Substitutions in a minibinder against an Imm-5-like domain

A tyrosine, its ring and hydroxyl both open to a partner, marks the binding site on the Imm-5-like domain-containing protein from Amedibacterium intestinale. The rest of the site is mostly helical, with lysines and histidines scattered among nonpolar side chains. Every structure and every effect on binding described here comes from a predictive model, and none is measured.

Target sequence: MEFKDVEVKLKKKNKILFTRESACLQELLKEIRLQKHRTLVLWIFRICKDAESYVKRRNKEDTRVETARELCWKWAQGKCKMQSAKKALLAVHAIAKETRDPVLEAYCHALGQGYASVHVETHAIGFVMYELSAFVRMYGIDKKRLEDRIQYYHQELKRCEKDIENYKEWASFLLDDTRENKEMCLYVRKHK

Starting binder, 63 residues: MSVNMSNRQYIEAILNYLRYMVEDGFEFDEEDEWYLQQARELEPDATPEEREEVKRLMRRFRQ

Co-folded model of the target and the binder:
Amino acid sequence: MEFKDVEVKLKKKNKILFTRESACLQELLKEIRLQKHRTLVLWIFRICKDAESYVKRRNKEDTRVETARELCWKWAQGKCKMQSAKKALLAVHAIAKETRDPVLEAYCHALGQGYASVHVETHAIGFVMYELSAFVRMYGIDKKRLEDRIQYYHQELKRCEKDIENYKEWASFLLDDTRENKEMCLYVRKHK
Amino acid sequence: MSVNMSNRQYIEAILNYLRYMVEDGFEFDEEDEWYLQQARELEPDATPEEREEVKRLMRRFRQ
């Protein structure tokens, strides 16, 4: 698995080290493009637990991530207004701006991107790109760790696809079966 | 649980987020348009500089 683009971005001191063009993400992006919006929401809320745990351990007194998770999940269920959830989501990105720790910064941006997937599918890969960037900042370009994490993303997405019909309580906009997957829309536009 | 954010704080948070998205090279999408519309509705609380920034971002998004 190739990480040359990651190495270049790390040397340039980019905050985000992965892109939609990263070779290691192409198979995952193929799967993401095929999913219903609500499946990607369920997926993100499952896979973000490790990032949430990291932020909680580093900032024990800061409740902004917990608030954002709760309100964004309620928003996905139609139990919270979008504006309220989005304000809480912006507060997570504010943690990233406040810290000088690049690992905490990457995790907070990852969570802010992830929770935003309730609005638009294209934020799902944003979580992945920032969480993998956090891994690189913690461990360097450790190919085994990165490959294992990407495999974990795949496995959980497949599990969510199987489980999605067990979840009945969704906001009406997430039940709109006429909606085109916005990650697929982006892909089609860029490859015409 | 609730997030207490004045109109001033909300405008500042929106613009900080959008600047971050531009810096990191993200494609603008319907979420970003929604944020810009929110900031525009709060125009009385925005500084002249913030109002100009919102206008620039709206044009960039729609290019």
């Amino acid at each position: 698995m190739e990480f040359k683009d990651v190495e270049v971005k790390l040397k340039k001191k980019n905050k985000i080290l992965f892109t939609r063009e990263s070779a290691c993400l192409q198979e995952l992006l193929k799967e993401i493009r095929l999913q219903k919006h609500r499946t990607l929401v369920l997926w993100i809320f499952r896979i973000c637990k490790d990032a949430e745990s990291y932020v909680k351990r580093r900032n024990k007194e800061d409740t902004r991530v917990e608030t954002a998770r709760e309100l964004c999940w309620k928003w996905a269920q139609g139990k919270c207004k979008m504006q309220s959830a989005k304000k809480a989501l912006l507060a997570v990105h504010a943690i990233a701006k406040e810290t000088r720790d690049p690992v905490l910064e990457a995790y907070c941006h990852a969570l802010g991107q992830g929770y935003a997937s309730v609005h638009v599918e294209t934020h799902a890969i944003g979580f992945v790109m920032y969480e993998l960037s956090a891994f690189v900042r913690m461990y360097g370009i450790d190919k085994k760790r990165l490959e294992d994490r990407i495999q974990y993303y795949h496995q959980e997405l497949k599990r969510c696809e199987k489980d999605i019909e067990n979840y009945k309580e969704w906001a009406s906009f997430l039940l709109d079966d006429t909606r085109e997957n916005k990650e697929m829309c982006l892909y089609v536009r860029k490859h015409k | 649980m609730s997030v207490n954010m004045s109109n001033r704080q909300y405008i500042e948070a929106i613009l900080n987020y959008l600047r971050y998205m531009v810096e990191d090279g993200f494609e603008f999408d319907e979420e970003d348009e929604w944020y810009l519309q929110q900031a525009r509705e709060l125009e009385p609380d925005a500084t002249p500089e913030e109002r100009e920034e919102v206008k620039r971002l709206m044009r960039r998004f729609r290019q």

The binder has three helices and meets the target through the first two, the loop between them and its N-terminal tail. Each trial modifies the working design, meaning the best one so far, and is compared with it.

Trial 1. F26→Q changes the loop after the binder's first helix, where the phenylalanine lies among target I16, Q113, M129 and Y130. Checked in silico, it looks like a large downgrade in binding. The glutamine only grazes I16, M129 and Y130, and further along the binder D29 and E30 both leave target V120. A flexible, polar amide is probably a poor replacement for a broad ring in this largely nonpolar pocket. The starting binder remains the working design.

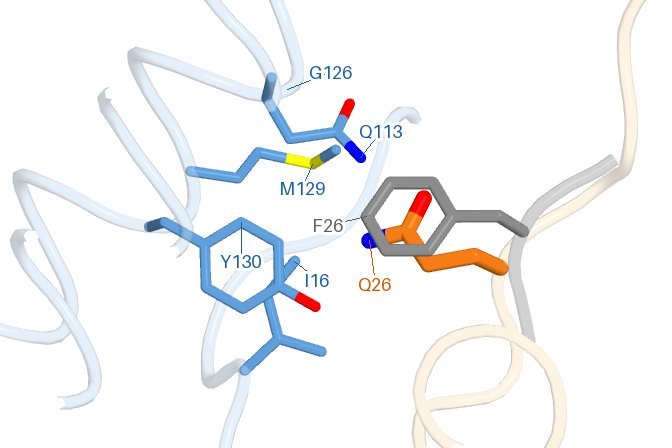
F26→Q near target I16, Q113, M129 and Y130, with the old side chain gray, the new one orange and target residues blue. Dashes in these pictures mark polar contacts in a single prediction; the description keeps to bonds found in a majority of the models.

Trial 2. E23→R reverses a charge on the binder's first helix, where the glutamate just brushes target K15. Once it is made, the binder is predicted to grip the target more tightly than the working design does. The arginine rests against K15 and forms a salt bridge with target E105, while binder D24 settles against target Y130 and binder Y20 gains a hydrogen bond to the backbone of target K97. A long, positive side chain plausibly suits a spot within reach of E105, which would repel a glutamate. E23→R enters the working design.

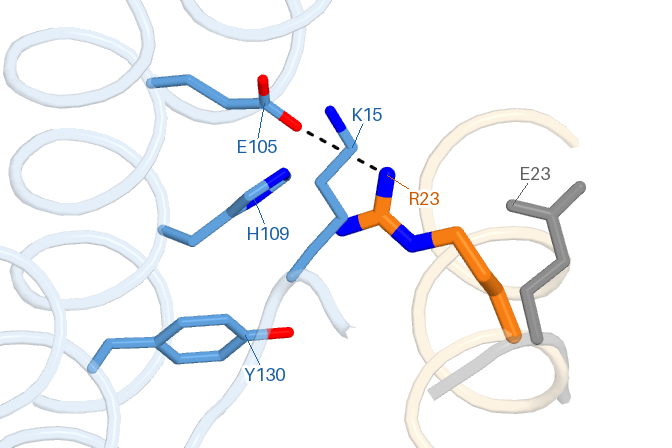
E23→R with target K15, E105, H109 and Y130.

Trial 3. Y17→E replaces a ring on the binder's first helix that lies against target L90 and H93. For binding to the target, it is predicted to be strongly detrimental. The model no longer places the binder with confidence, so there are no new contacts to read. The likely cost is twofold: an aromatic surface disappears, and a carboxylate arrives beside a leucine that cannot compensate for burying it. Y17 stays.

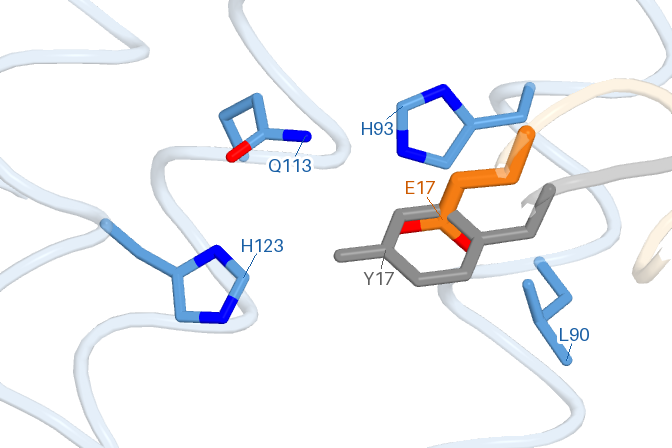
Y17→E with target L90, H93, Q113 and H123.

Trial 4. Y20→T/E27→P/W34→Y alters the binder's first helix, loop and second helix together. Y20 touches target K97 and H109 and hydrogen-bonds to the K97 backbone, E27 makes a salt bridge with target K190, and W34 covers target M82, Q83 and K86. The set is evaluated for its effect on binding, and the computed call is favorable. T20 keeps only H109, P27 lies against R20 and L186, and Y34 keeps M82 and K86. Binder Y35 also gains a hydrogen bond to the backbone of target K86. Proline may stiffen the loop, and the smaller side chains may let the helices seat more comfortably, but no single substitution can take the credit. All three join E23→R in the working design.

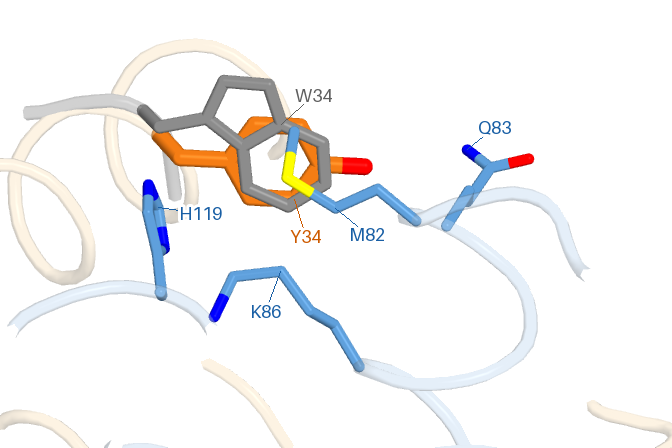
W34→Y with target M82, Q83, K86 and H119.

Trial 5. R8→K exchanges one positive side chain for another on the binder's first helix, at a position with no lasting hold on the target. It is expected to leave binding as is. The lysine also stays clear of the target, although binder D29 picks up a contact with target H123. With the charge preserved and no partner nearby, there is probably little to change. The working design keeps R8.

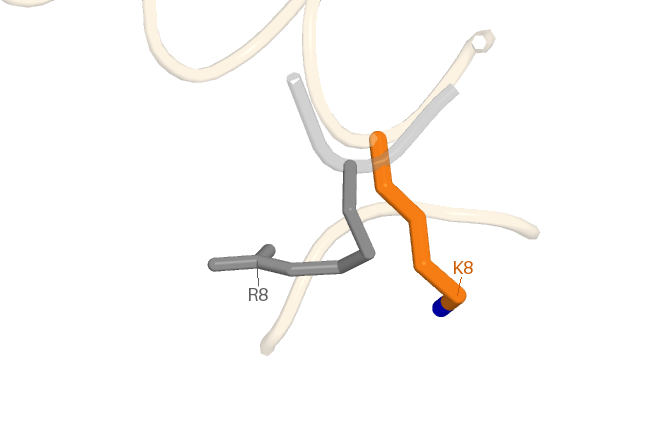
R8→K, with no target residue close enough to draw.

Trial 6. P44→A removes a proline from the binder's second helix, away from the interface. If the binder undergoes this substitution, its complex with the target is predicted to form about as readily. The alanine likewise finds no partner, and any extra backbone freedom apparently does not matter to the binding face. It is not carried forward.

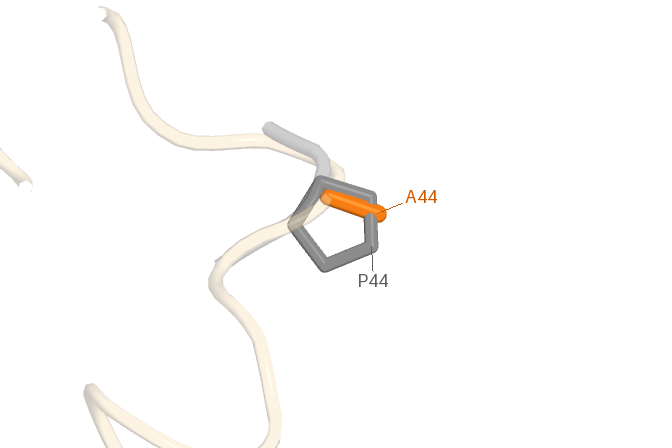
P44→A, with no target residue in drawing range.

Trial 7. R62→N removes a positive charge near the end of the binder's third helix, where the arginine does not engage the target. In silico, the effect on binding looks like a wash. The asparagine is also out of contact. Binder M1 loses its touch on target E70, which suggests that this tail contact contributes little. R62 is retained.

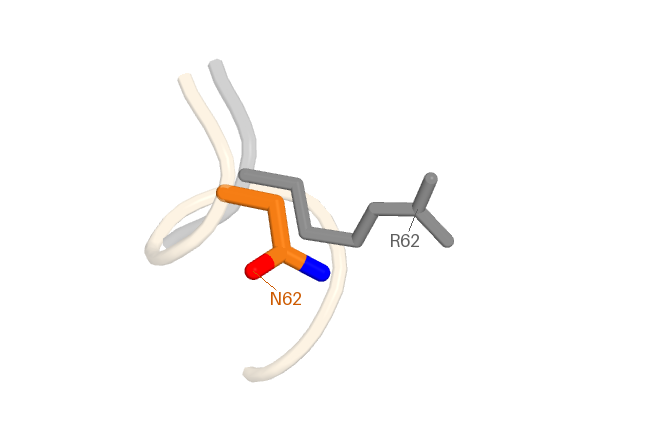
R62→N, with no target residue nearby to show.

Trial 8. E12→K/E31→L/E41→K removes three acidic residues from the binder. E12 and E41 have no regular partners on the target, whereas E31, on the second helix, forms a salt bridge with target K86 and a hydrogen bond with target H123. With these made, the modelled grip is about as tight as that of the working design. Neither lysine engages the target, and L31 lies against K86 and H119. Binder Y34 loses target M82, and binder Q38 loses its hydrogen bond to target Q83. Nonpolar contact may make up for the lost polar bonds, though offsetting effects among the three cannot be excluded. None is kept.

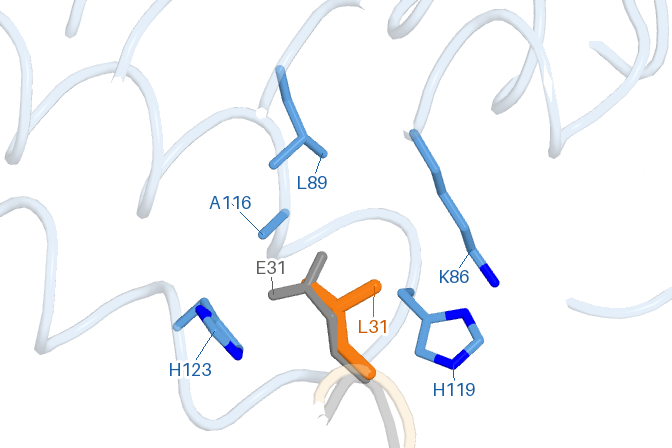
E31→L with target K86, L89, A116, H119 and H123.

Trial 9. D24→T changes the end of the binder's first helix, where the aspartate touches target I16 and Y130 and hydrogen-bonds to the latter. The predicted effect on binding is severely detrimental. Threonine keeps I16 but loses Y130 altogether. Its neighbors suffer too, with binder T20 leaving target H109, R23 leaving K15 and F26 leaving Y130. The carboxylate seems to anchor this stretch by accepting a hydrogen bond from the tyrosine, a role the threonine hydroxyl does not take over. D24 stays.

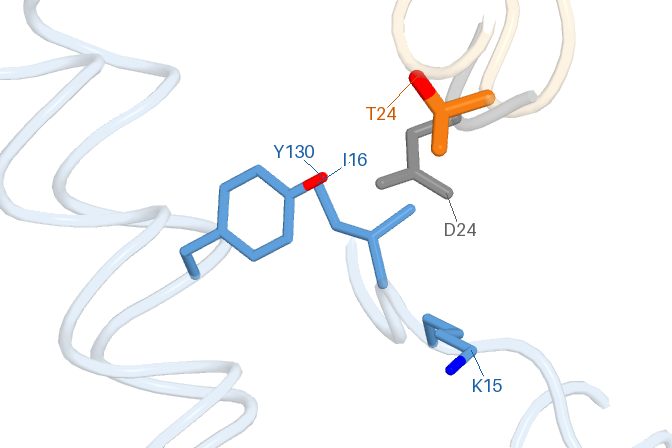
D24→T with target K15, I16 and Y130.

Trial 10. N16→D/F28→L/E31→L combines changes in the binder's first helix, loop and second helix. N16 rests against target K97, F28 has no consistent target contact, and E31 bonds to K86 and H123. On evaluation, the computed call for binding is strongly unfavorable. D16 nevertheless gains a salt bridge with K97, and L31 touches K86, A116, H119 and H123, while L28 stays off the target. Binder Y35 and Q38 lose their hydrogen bonds to the K86 backbone and Q83. These contacts do not readily explain so large a drop. F28 may support the loop from within the binder, but its substitution is not isolated here. The set is dropped.

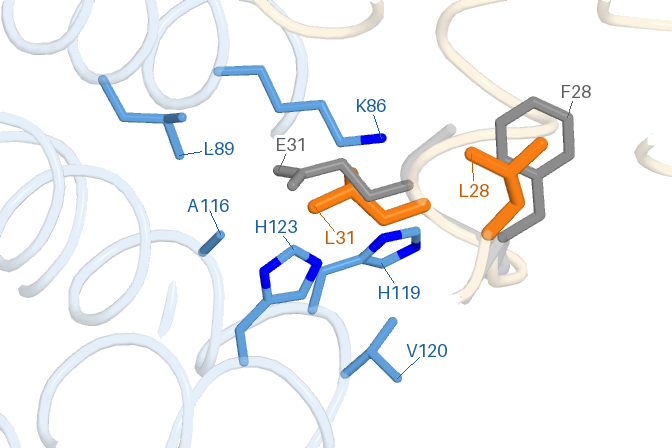
E31→L and F28→L with target K86, L89, A116, H119, V120 and H123.

Trial 11. D24→V puts a nonpolar side chain in place of the binder aspartate that touches target I16 and hydrogen-bonds to Y130. It is expected to weaken binding, plainly though less severely than threonine. Valine retains only I16, and binder T20 and R23 again lose H109 and K15. Both replacements lack the carboxylate and branch close to the backbone, which helices tend to disfavor, so either feature could contribute. The contacts do not show why valine costs less. The working design keeps D24.

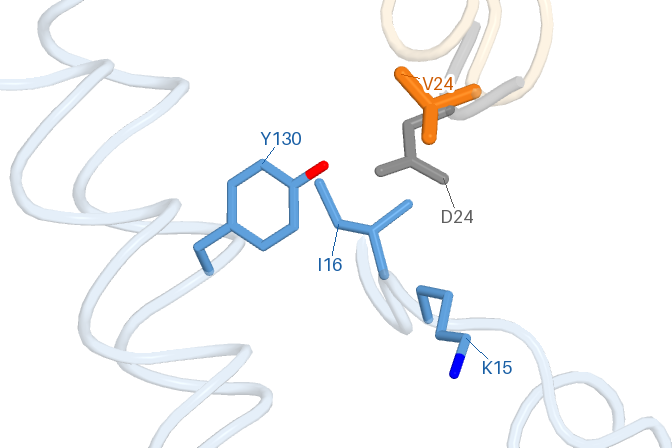
D24→V with target K15, I16 and Y130.

Trial 12. E31→L now comes alone, removing the binder glutamate that pairs with target K86 and H123. With this substitution, the complex is predicted to form about as readily as before. The leucine lies against K86 and H119, and binder Y34 slips off target M82. The position appears to accept either polar bonds or nonpolar contact, perhaps because a lysine offers a hydrocarbon stem as well as a charged tip. E31→L by itself therefore does not account for the drop in trial 10. E31 stays.

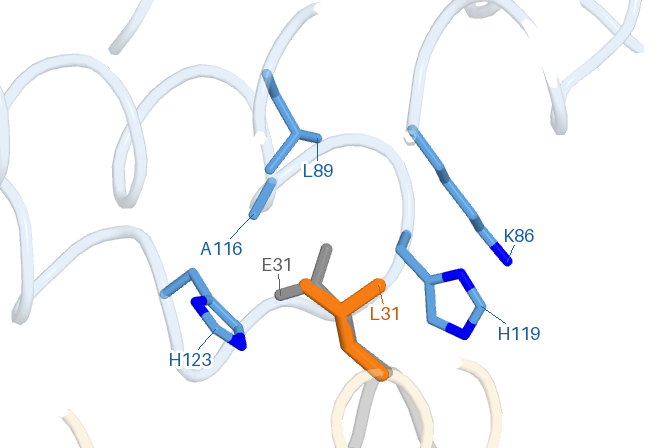
E31→L as a single substitution, with target K86, L89, A116, H119 and H123.

Trial 13. A13→F/Y17→Q/E30→Y changes both contacting helices of the binder. A13 touches target L90, Y17 touches L90 and H93, and E30 lies against H119 and V120 while forming a salt bridge with K182. Checked in silico, the set looks like a major downgrade in binding. No reliable bound arrangement emerges. Losing the Y17 ring is a plausible cause, in line with trial 3, but a bulky F13 could also crowd L90, and Y30 gives up a charge pair. Their shares cannot be separated, and none is adopted.

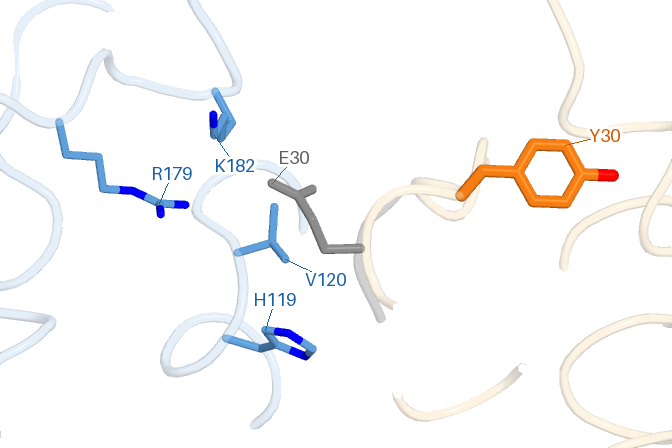
E30→Y laid onto the earlier design's pose, with target H119, V120, R179 and K182.

Trial 14. Q38→E turns an amide into a carboxylate on the binder's second helix, where the glutamine hydrogen-bonds to target Q83. Once it is made, the binder is predicted to hold the target about as tightly as the working design does. The glutamate bonds to Q83 as well. Both side chains have similar reach and can accept a hydrogen bond, which probably makes them interchangeable here. Q38 is retained.

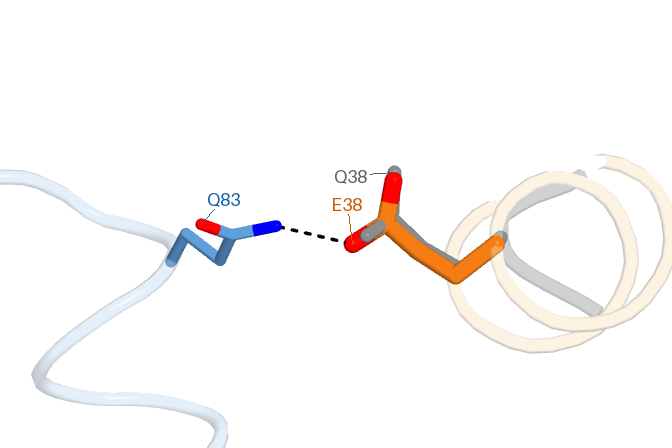
Q38→E with target Q83.

Trial 15. K55→E reverses a charge on the binder's third helix, where the lysine has no stable partner on the target. For binding, it is computed to be neutral. The glutamate makes no contact either, and the position is presumably too remote for its charge to matter. It is not carried forward.

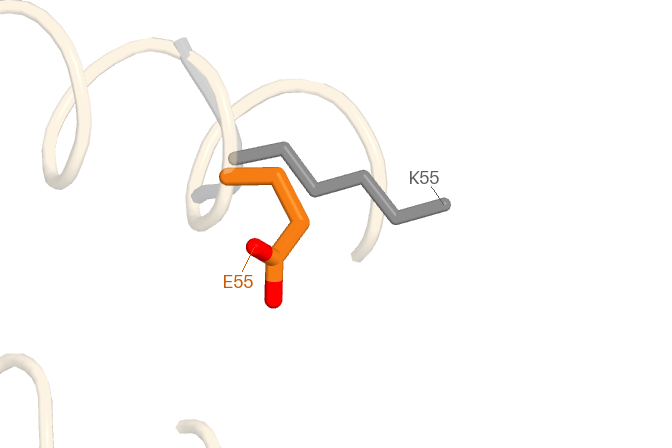
K55→E, with no target residue near enough to draw.

Trial 16. D29→E lengthens an acidic side chain in the binder's loop, where the aspartate touches target V120 and hydrogen-bonds to H123. Its effect on binding is evaluated, and the modelled call is neutral. The glutamate bonds to target T122 instead. Binder P27 loses target R20, and binder Y35 moves its hydrogen bond from the backbone of target K86 to the side chain. Neighboring polar partners seem to let the longer residue trade one bond for another. D29 stays.

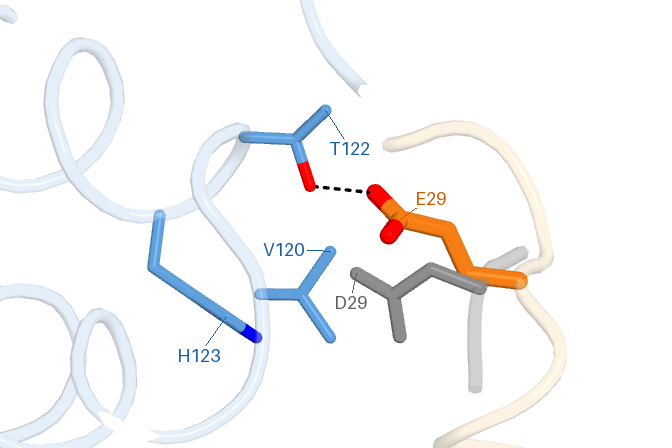
D29→E with target V120, T122 and H123.

Trial 17. N16→D/E31→L/Q38→E replaces the binder residues that meet target K97, the K86 and H123 pair, and Q83, respectively. The set is expected to leave binding essentially unchanged. D16 touches K97 without a salt bridge, L31 lies against K86 and H119, and E38 keeps the bond to Q83. Binder M5 gains a contact with target A91. Since N16→D and E31→L are tolerated together here, suspicion for trial 10 falls more heavily on F28→L, although Q38→E also differs between the two sets. The working design is unchanged.

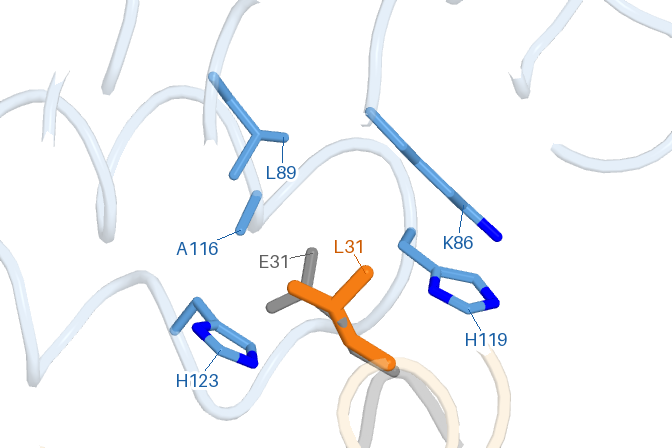
E31→L in the N16→D/E31→L/Q38→E variant, with target K86, L89, A116, H119 and H123.

The best design overall comes from trial 4 and carries Y20→T/E23→R/E27→P/W34→Y. Its interface is modelled with confidence, and it is predicted to bind far better than the starting binder.

Final sequence: MSVNMSNRQYIEAILNYLRTMVRDGFPFDEEDEYYLQQARELEPDATPEEREEVKRLMRRFRQ

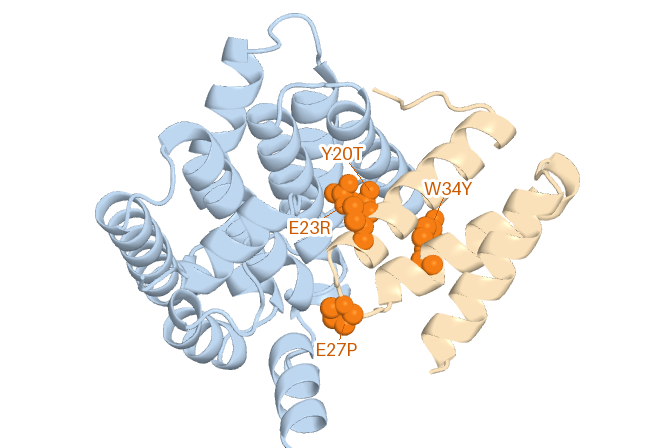
The whole final complex, with the target pale blue, the binder pale orange and the side chains that differ from the start as orange spheres.

Against this target, the predictions favor three anchors on the binder: an aromatic ring at 17 against target L90 and H93, an aspartate at 24 bonded to target Y130, and a phenylalanine at 26 among target I16, M129 and Y130. They also favor arginine over glutamate at binder position 23, although its salt bridge with target E105 does not persist in the final model, where only the K15 contact remains. Binder T20, P27 and Y34 are favored as a group.

Elsewhere on the binder, the predictions allow glutamate or leucine at 31, either acid at 29, and glutamine or glutamate at 38. The changes tried away from the interface at 8, 44, 55 and 62 bring no computed gain. What the predictions argue against is trading the rings at 17 or 26 for flexible polar side chains, putting threonine or valine at 24 and, more tentatively, shrinking F28, which may matter even without touching the target.